Substitutions in a minibinder against an AAA+ ATPase domain-containing protein

The target was an AAA+ ATPase domain-containing protein from Scleractinia.

Target sequence: MFKCVEPGFSFKSPSNILIVGPTSCGKTTFLHHLLSENLDLFDERPPRVHYCYGSWQNKFDDMQRHGIEFFKGVPTHDDLTTWFGDKRGGILVLDDLMSEGGYDREILNLFTQYSHHMNVTVCYLCQDMFPQGKYAKTISWNTQYIIAFKNPRDKVALRTLLLQIYPTKWLPVMDIYNACTDRPYGYLLFDVHPASRDSTRLLSHLLRHEGCVRCYREK

Starting binder sequence: NSKFKLIKIKKLNEEELEKFLKKYGLEPKEEDEETLAIEEIKKYRIIVVRDKEEGAYYVYIFKKN

Predicted starting complex, target first:
Amino acid sequence: MFKCVEPGFSFKSPSNILIVGPTSCGKTTFLHHLLSENLDLFDERPPRVHYCYGSWQNKFDDMQRHGIEFFKGVPTHDDLTTWFGDKRGGILVLDDLMSEGGYDREILNLFTQYSHHMNVTVCYLCQDMFPQGKYAKTISWNTQYIIAFKNPRDKVALRTLLLQIYPTKWLPVMDIYNACTDRPYGYLLFDVHPASRDSTRLLSHLLRHEGCVRCYREK
Amino acid sequence: NSKFKLIKIKKLNEEELEKFLKKYGLEPKEEDEETLAIEEIKKYRIIVVRDKEEGAYYVYIFKKN
């Protein structure tokens, strides 16, 4: 049904990237590697990275040494204009900000409006894919890349995504997801960018230290 | 090429599923052990799945844009 191949891969910029998994699943470790050592994975190397967080983590110390600019809390419009107003682009990371309450509309605006107008790739980290139908539809509509870590409590949301992309083959894709996420800090990338080929939507081993990029292609 | 947007998810027990299928004239075409029906009507795609762990059925309704 599916076979594994080793193509090249690049994130198409600008784009919205959703990184989903419970605490300690490997989300921050993935971002640490991506933003510190793998910025060439983007089709246009981002000139800056602004990382918005709720609570400081030890990994941020090393990321700061690599030139990542950290900001506590949700950025204001003025902050974003200061950081990205020249429209040369970059990466905006939103980490653990949903617990702040009242940010739903601001986050939606960042996903839908800011990335297109300011050439900004937005990376949004959350523990669960939004289980309420309203936000699940909004995320699916405006996200080009979903990096899914192991999350036993998010079965309905994951099934919804798989049925949307692979209505007749979602069970084999679930098996691929389970195999990929059973590894320590394992994940599966769903490339749902409109410009990507249907045959190249399931990927793993994106980071240089993981070896060659793996793609799970329909036969 | 075409994108389908999620419109609704209905969680049904067996009795409710039977009523849903009859009301809308849908016939099961077992695609696999957990996918009981896939039907396309005009711009809608309806997918019925069985969740063996919960003992429930889910009806997913998508609309083609």

All structures and effects described here came from computational prediction, not measurement, and real binding may differ.

1. Adding S2L and F4W to the starting binder was predicted to tighten binding. In the binder's N-terminal loop, Ser2 had made no stable contact, whereas Leu2 lay against target Gln164, Ile165 and Val192. Trp4, in the binder's first strand, kept the backbone hydrogen bond to target Gln164, and binder Asn1 gained one to target Val192. The leucine plausibly helped by burying nonpolar surface, although its effect was not isolated. This variant became the incumbent.

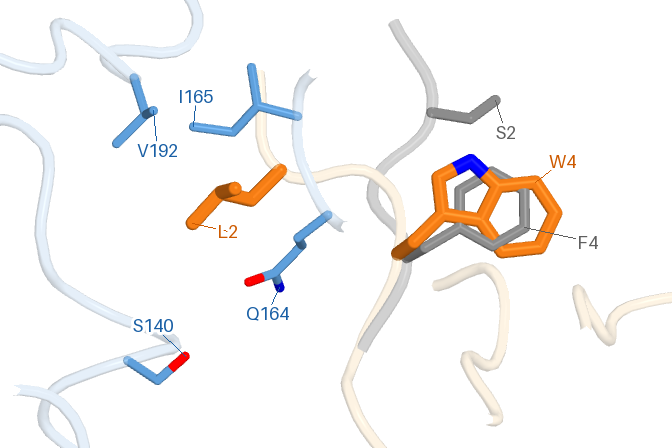
S2L and F4W near target Gln164, Ile165 and Val192, with the old binder overlaid on the new pose, old side chains in gray, new ones in orange and target residues in blue. The close-ups each come from a single predicted structure, whose polar contacts are dashed; the text follows the consensus of the predictions, so the two can differ.

2. According to the structural model, K5F, L6Q, I47F and Y60L greatly decreased binding. The variant could not be placed reliably, so its contacts were unknown. In the incumbent, these strand positions had covered target Trp141, Thr160, Leu163 and Pro167, and binder Tyr60 had hydrogen-bonded to target Arg159. Reshaping so much of the sheet at once may have spoiled its fit. The incumbent was kept.

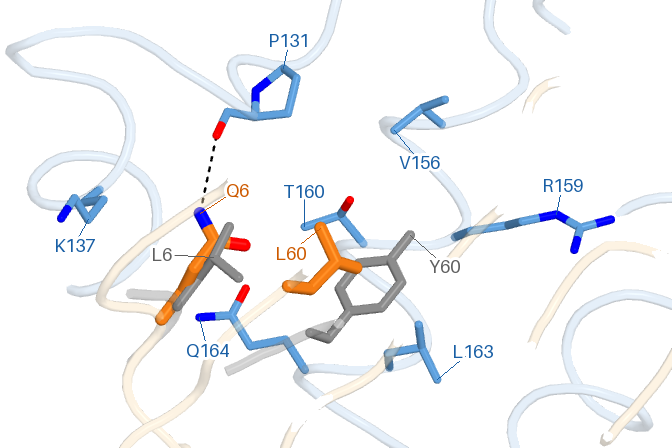
Y60L and L6Q, shown with target Arg159, Thr160, Leu163 and Gln164.

3. The binder bearing K5R, I9T, T35I and Y58W was expected to stick to the target far worse than the incumbent, and was dropped. No dependable bound structure emerged. Isoleucine lacks the hydroxyl with which binder Thr35 could hydrogen-bond to target Trp170, and tryptophan added bulk where binder Tyr58 had met target Val156 and Arg159. Either could have hurt, but the four substitutions could not be separated.

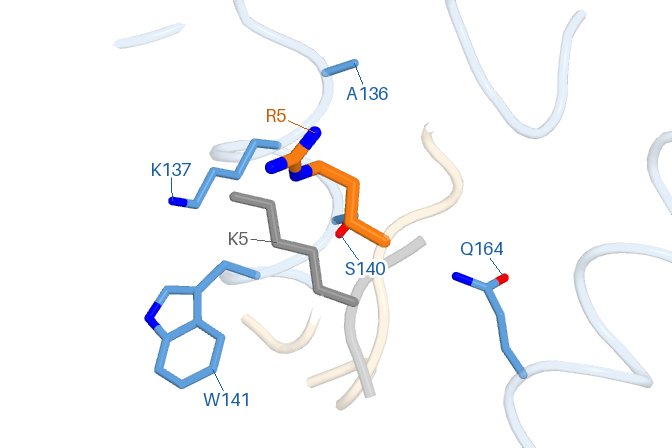
K5R, shown with target Lys137, Ser140 and Trp141.

4. N1W and T35I were modeled next and appeared to impair binding severely. The binder's position on the target was again uncertain. In the incumbent's loops, Asn1 had shared a backbone hydrogen bond with target Val192, and Thr35 had bonded to target Trp170. The recurrence of T35I suggested that the small polar threonine mattered, although a bulky N-terminal tryptophan could also have interfered. Neither substitution was retained.

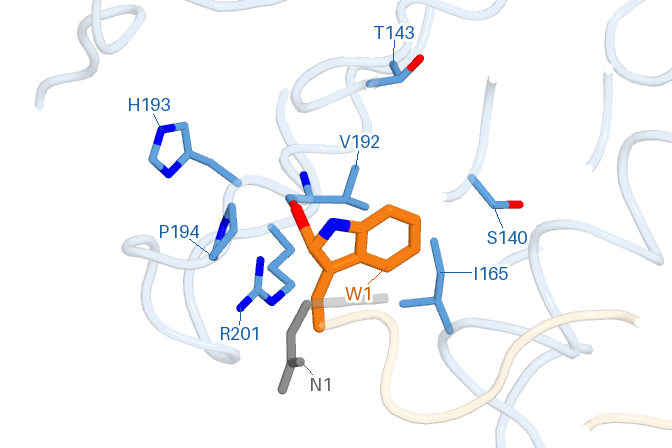
N1W, shown with target Val192, His193 and Pro194.

5. Introducing N1M, L6F and E30P raised predicted binding, and all three were carried forward. Binder Met1 gave up the backbone bond to target Val192 and only grazed target Trp141 and Pro194. Binder Phe6 rested on target Thr160, as the leucine had. Binder Pro30 made no lasting contact, but its neighbor Glu31 now reached target Thr168. Proline may have stiffened that loop in a useful shape, though the contacts singled out no cause.

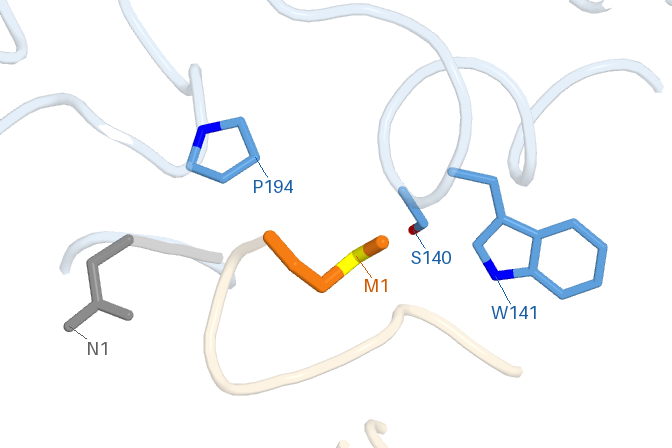
N1M near target Ser140, Trp141 and Pro194, with the old binder overlaid on the new pose.

6. Adding E34V and T35M was predicted to weaken binding. Binder Val34 met target Trp170 and Leu171 as the glutamate had, but binder Met35 traded the hydrogen bond to Trp170 for glancing contacts. Binder Glu31 and Asp32 lost hold of target Thr168 and Leu171, and binder Tyr60 lost its hydrogen bond to target Arg159. This was consistent with the threonine helping to seat its loop. The incumbent stood.

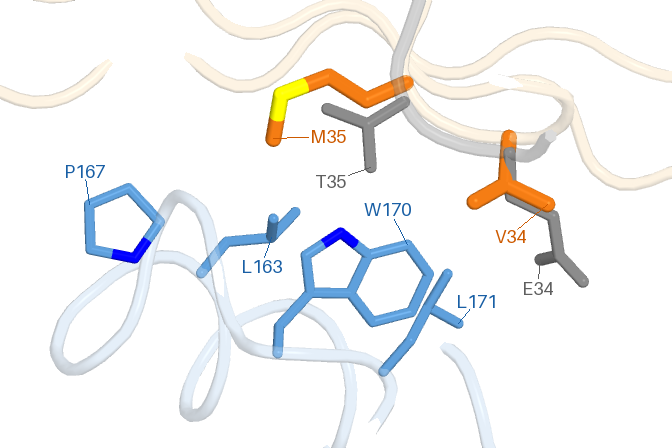
E34V and T35M, shown with target Leu163, Pro167, Trp170 and Leu171.

7. According to the model, F6L and Y60F sharply decreased binding, and both were discarded. Binder Leu6 still touched target Thr160. In the binder's fourth strand, Phe60 kept the ring's contacts with target Arg159, Thr160 and Leu163 but, lacking a hydroxyl, lost the hydrogen bond to Arg159. Binder Leu2 and Val49 also parted from target Gln164 and Arg159, respectively. These modest changes did not readily explain so large a decline.

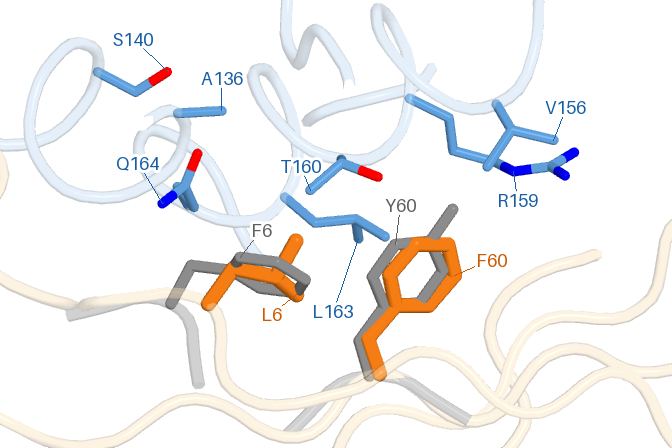
Y60F and F6L, shown with target Arg159, Thr160 and Leu163.

8. The binder bearing R45S and Y58D was computed to stick far worse than the incumbent, which was retained. The prediction settled on no trustworthy arrangement. Binder Arg45 had only brushed target Pro167, while binder Tyr58 had covered target Val156. A short, charged aspartate would probably suit that nonpolar neighbor poorly, but removal of the arginine may also have contributed.

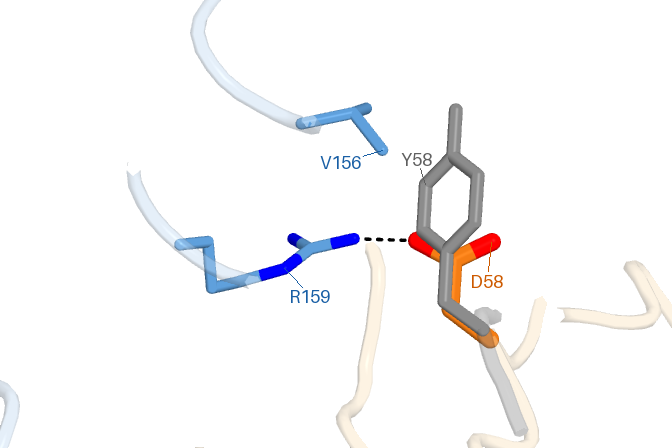
Y58D, shown with target Val156 and Arg159.

9. When I9V and E31V were modeled, they appeared to enhance binding. Binder Val9 remained at the margin, lightly touching target Val156. Binder Val31 kept the loop's contact with target Thr168, whose methyl group may suit a small nonpolar partner better than a carboxylate. Elsewhere, binder Met1 settled against target Trp141, and binder Glu34 left target Trp170. Neither substitution could be credited alone, and both entered the incumbent.

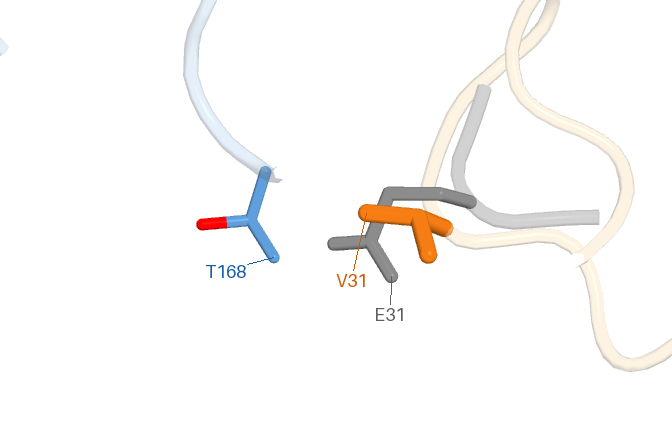
E31V, shown with target Thr168.

10. Introducing L2S and V9L lowered computed binding. Binder Ser2 hydrogen-bonded to the backbone of target Gln164 but gave up the leucine's packing across target Gln164, Ile165 and Val192. Binder Leu9, like the valine, scarcely reached target Val156. Binder Met1 exchanged its contact with target Trp141 for a backbone bond to target Val192. The new hydrogen bonds apparently did not make up for the lost nonpolar contact, and the variant was set aside.

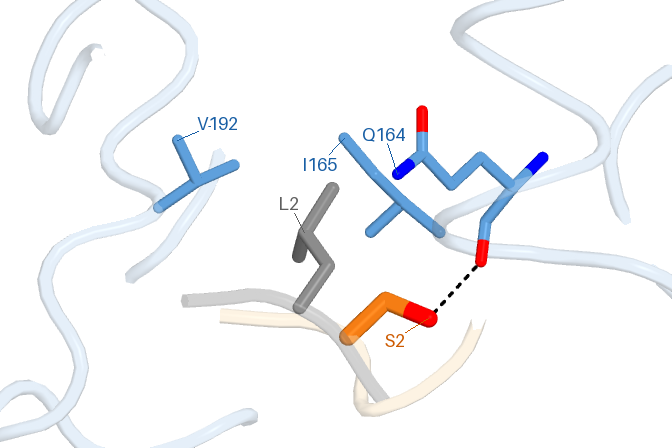
L2S, shown with target Gln164, Ile165 and Val192.

11. Adding D32N and N65Y was expected to make binding weaker. Binder Asn32 stayed against target Leu171 and added a hydrogen bond to the backbone of target Thr168. At the binder's C-terminus, Tyr65 touched target Trp141 as the asparagine had. The contacts did not account for the decline, although the aspartate's negative charge may have been useful. The incumbent was unchanged.

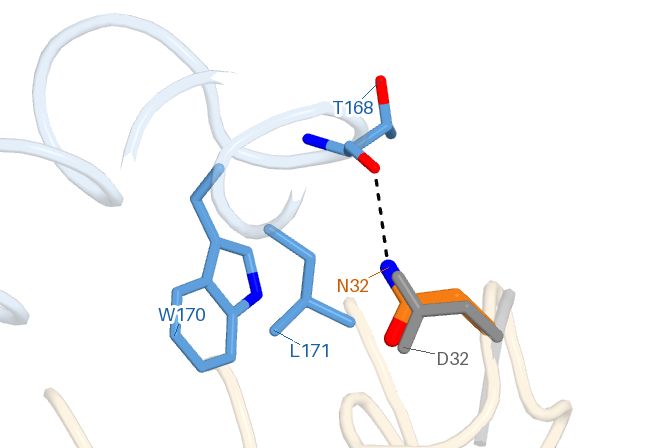
D32N, shown with target Thr168, Trp170 and Leu171.

12. In the structural model, D32M and R45A greatly decreased binding, and neither was kept. Binder residue 32 shifted from target Leu171 to target Thr168. In the binder's third strand, Ala45 lost the arginine's light contact with target Pro167, and Ile47 also left that proline. The binder's N-terminal contacts rearranged as well. This suggested a wider shift in how the binder sat, which either substitution could have caused.

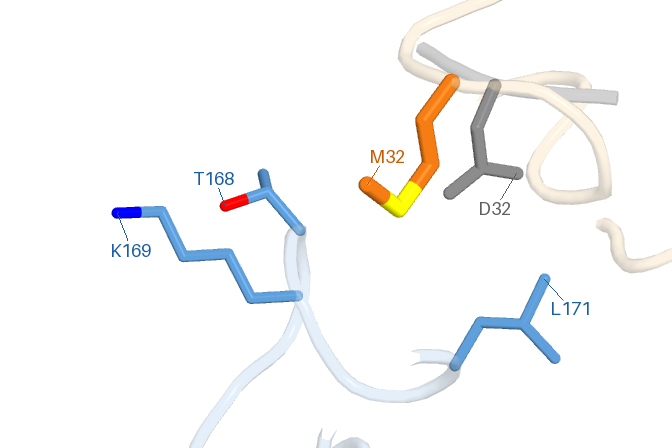
D32M, shown with target Thr168, Lys169 and Leu171.

13. The binder bearing E27K and E34K was predicted to stick about as well as the incumbent, and did not replace it. Binder residue 27 had no persistent contact in either form. Binder Lys34 lay along target Trp170 and Leu171, and binder Glu54 gained a salt bridge to target Lys155. The tolerated charge reversal suggested that binder position 34 worked mainly through the aliphatic stem common to glutamate and lysine.

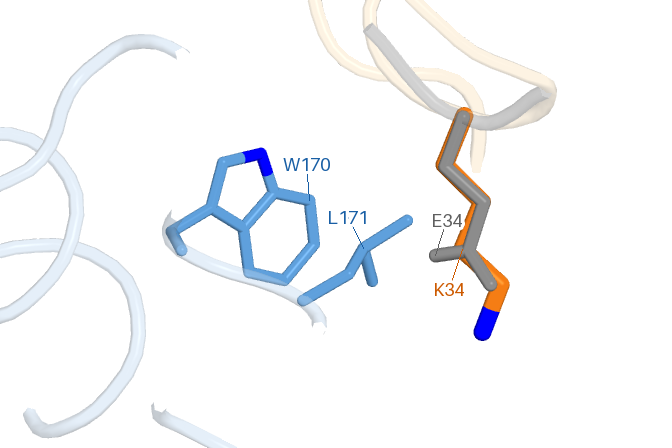
E34K, shown with target Trp170 and Leu171.

14. Modeled together, K5R, E15K, A37L and E39A appeared to enhance binding, and this variant became the incumbent. Binder Arg5 lay against target Trp141, as the lysine had, and its flat guanidinium group may have suited the indole ring. Binder residue 15, in the helix, and residues 37 and 39, in the second strand, stayed off the interface. Binder Glu34 regained target Trp170, but the contacts left the source of the gain unclear.

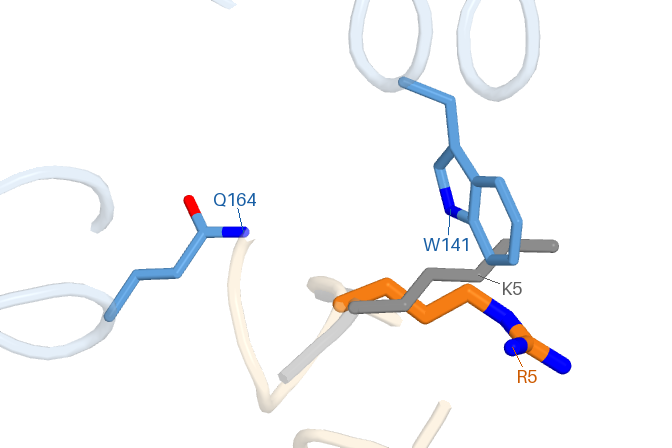
K5R, shown with target Trp141 and Gln164.

15. Introducing I7S and Y60F left predicted binding essentially intact, and the incumbent remained. Binder Ser7 lost only a faint contact with target Lys137. Binder Phe60 again forfeited the hydrogen bond to target Arg159 while still covering target Val156, Arg159, Thr160 and Leu163. The hydroxyl thus seemed dispensable here, so the decline in variant 7 probably depended on F6L, on the pairing or on the earlier background.

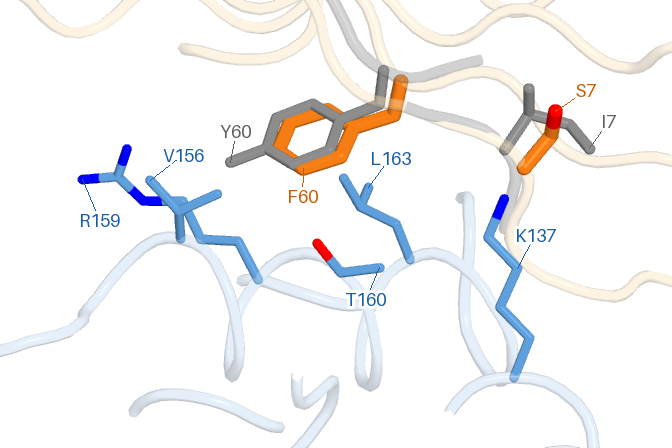
Y60F and I7S, shown with target Lys137, Val156, Arg159, Thr160 and Leu163.

16. Adding M1G and I38N was computed to weaken binding, and the pair was not adopted. Binder Gly1 lost a marginal contact with target Trp141. In the binder's second strand, Ile38 had rested on target Pro167 and Thr168, whereas Asn38 instead hydrogen-bonded to the proline's backbone. Binder Val31 and Phe6 also separated from target Thr168 and Phe130, respectively. As in variant 10, a polar bond seemed a poor replacement for nonpolar packing, though the glycine may have contributed.

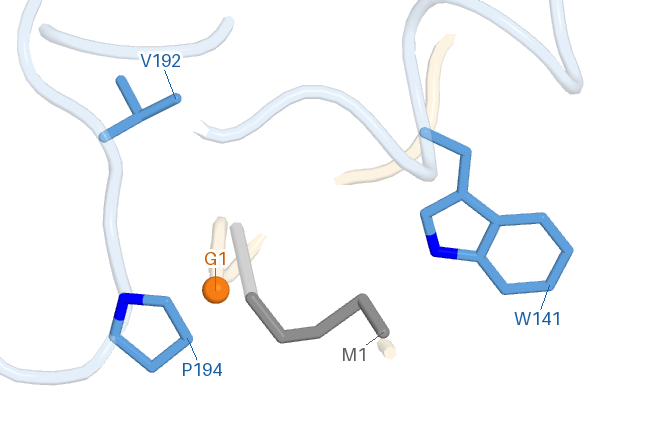
M1G, shown with target Trp141, Val192 and Pro194.

17. According to the model, R5V and F6S left binding largely unaffected. Binder Val5 still met target Trp141. Binder Ser6 only skimmed target Thr160 and Gln164, whereas the phenylalanine had pressed against target Phe130 and Thr160. Binder Glu53 also lost its salt bridge to target Lys155. Neither the arginine nor the aromatic ring therefore appeared essential in this background. The incumbent was kept.

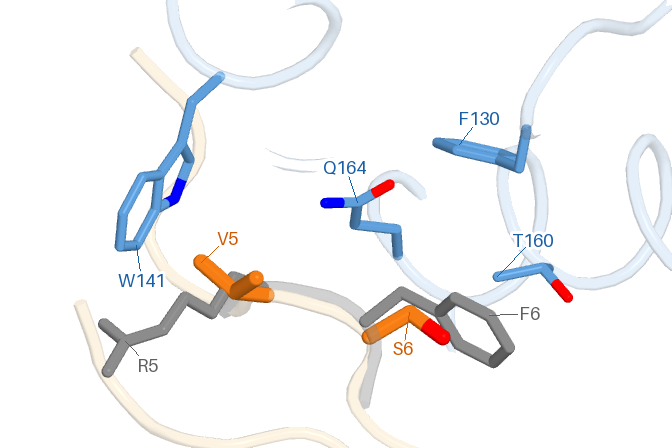
F6S and R5V, shown with target Phe130, Trp141, Thr160 and Gln164.

The best design overall was variant 14, which carried N1M, S2L, F4W, K5R, L6F, I9V, E15K, E30P, E31V, A37L and E39A. It was predicted to bind far better than the starting binder, and its interface was modeled with confidence.

Final binder sequence: MLKWRFIKVKKLNEKELEKFLKKYGLEPKPVDEETLLIAEIKKYRIIVVRDKEEGAYYVYIFKKN

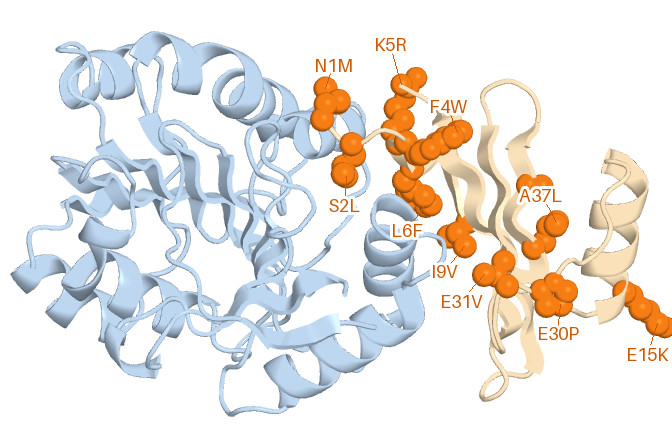
The final complex, with the target in pale blue, the binder in pale orange and side chains that differ from the start as orange spheres.

Taken together, the predictions favored a nonpolar sheet face laid over the target's helical Val156, Arg159, Thr160, Leu163 and Gln164 and its adjoining Pro167, Thr168 and Trp170. The binder supplied this through branched Ile38, Ile47 and Val49 and aromatic Tyr58, Tyr60 and Phe62. Alongside, binder Asp51, Glu53 and Glu54 paired with target Lys155, and Asp51 also with target Arg159, although these acids were never varied.

At one edge, the predictions favored leucine at binder position 2, against target Ile165 and Val192, with a backbone hydrogen bond from binder position 4 to target Gln164. At the other, they favored a binder loop with a small nonpolar residue at 31, aspartate at 32 and a hydrogen-bonding threonine at 35, facing target Thr168, Leu171 and Trp170, respectively. Binder positions 5, 6, 7 and 34 tolerated quite different side chains in at least one background.

The predictions argued against making binder Leu2 or Ile38 polar, even for a new hydrogen bond, and against replacing binder Asp32, Thr35, Arg45 or Tyr58. Removing the hydroxyl of binder Tyr60 was tolerated in only one of two phenylalanine variants. Because every variant combined substitutions, each of these preferences remained an inference.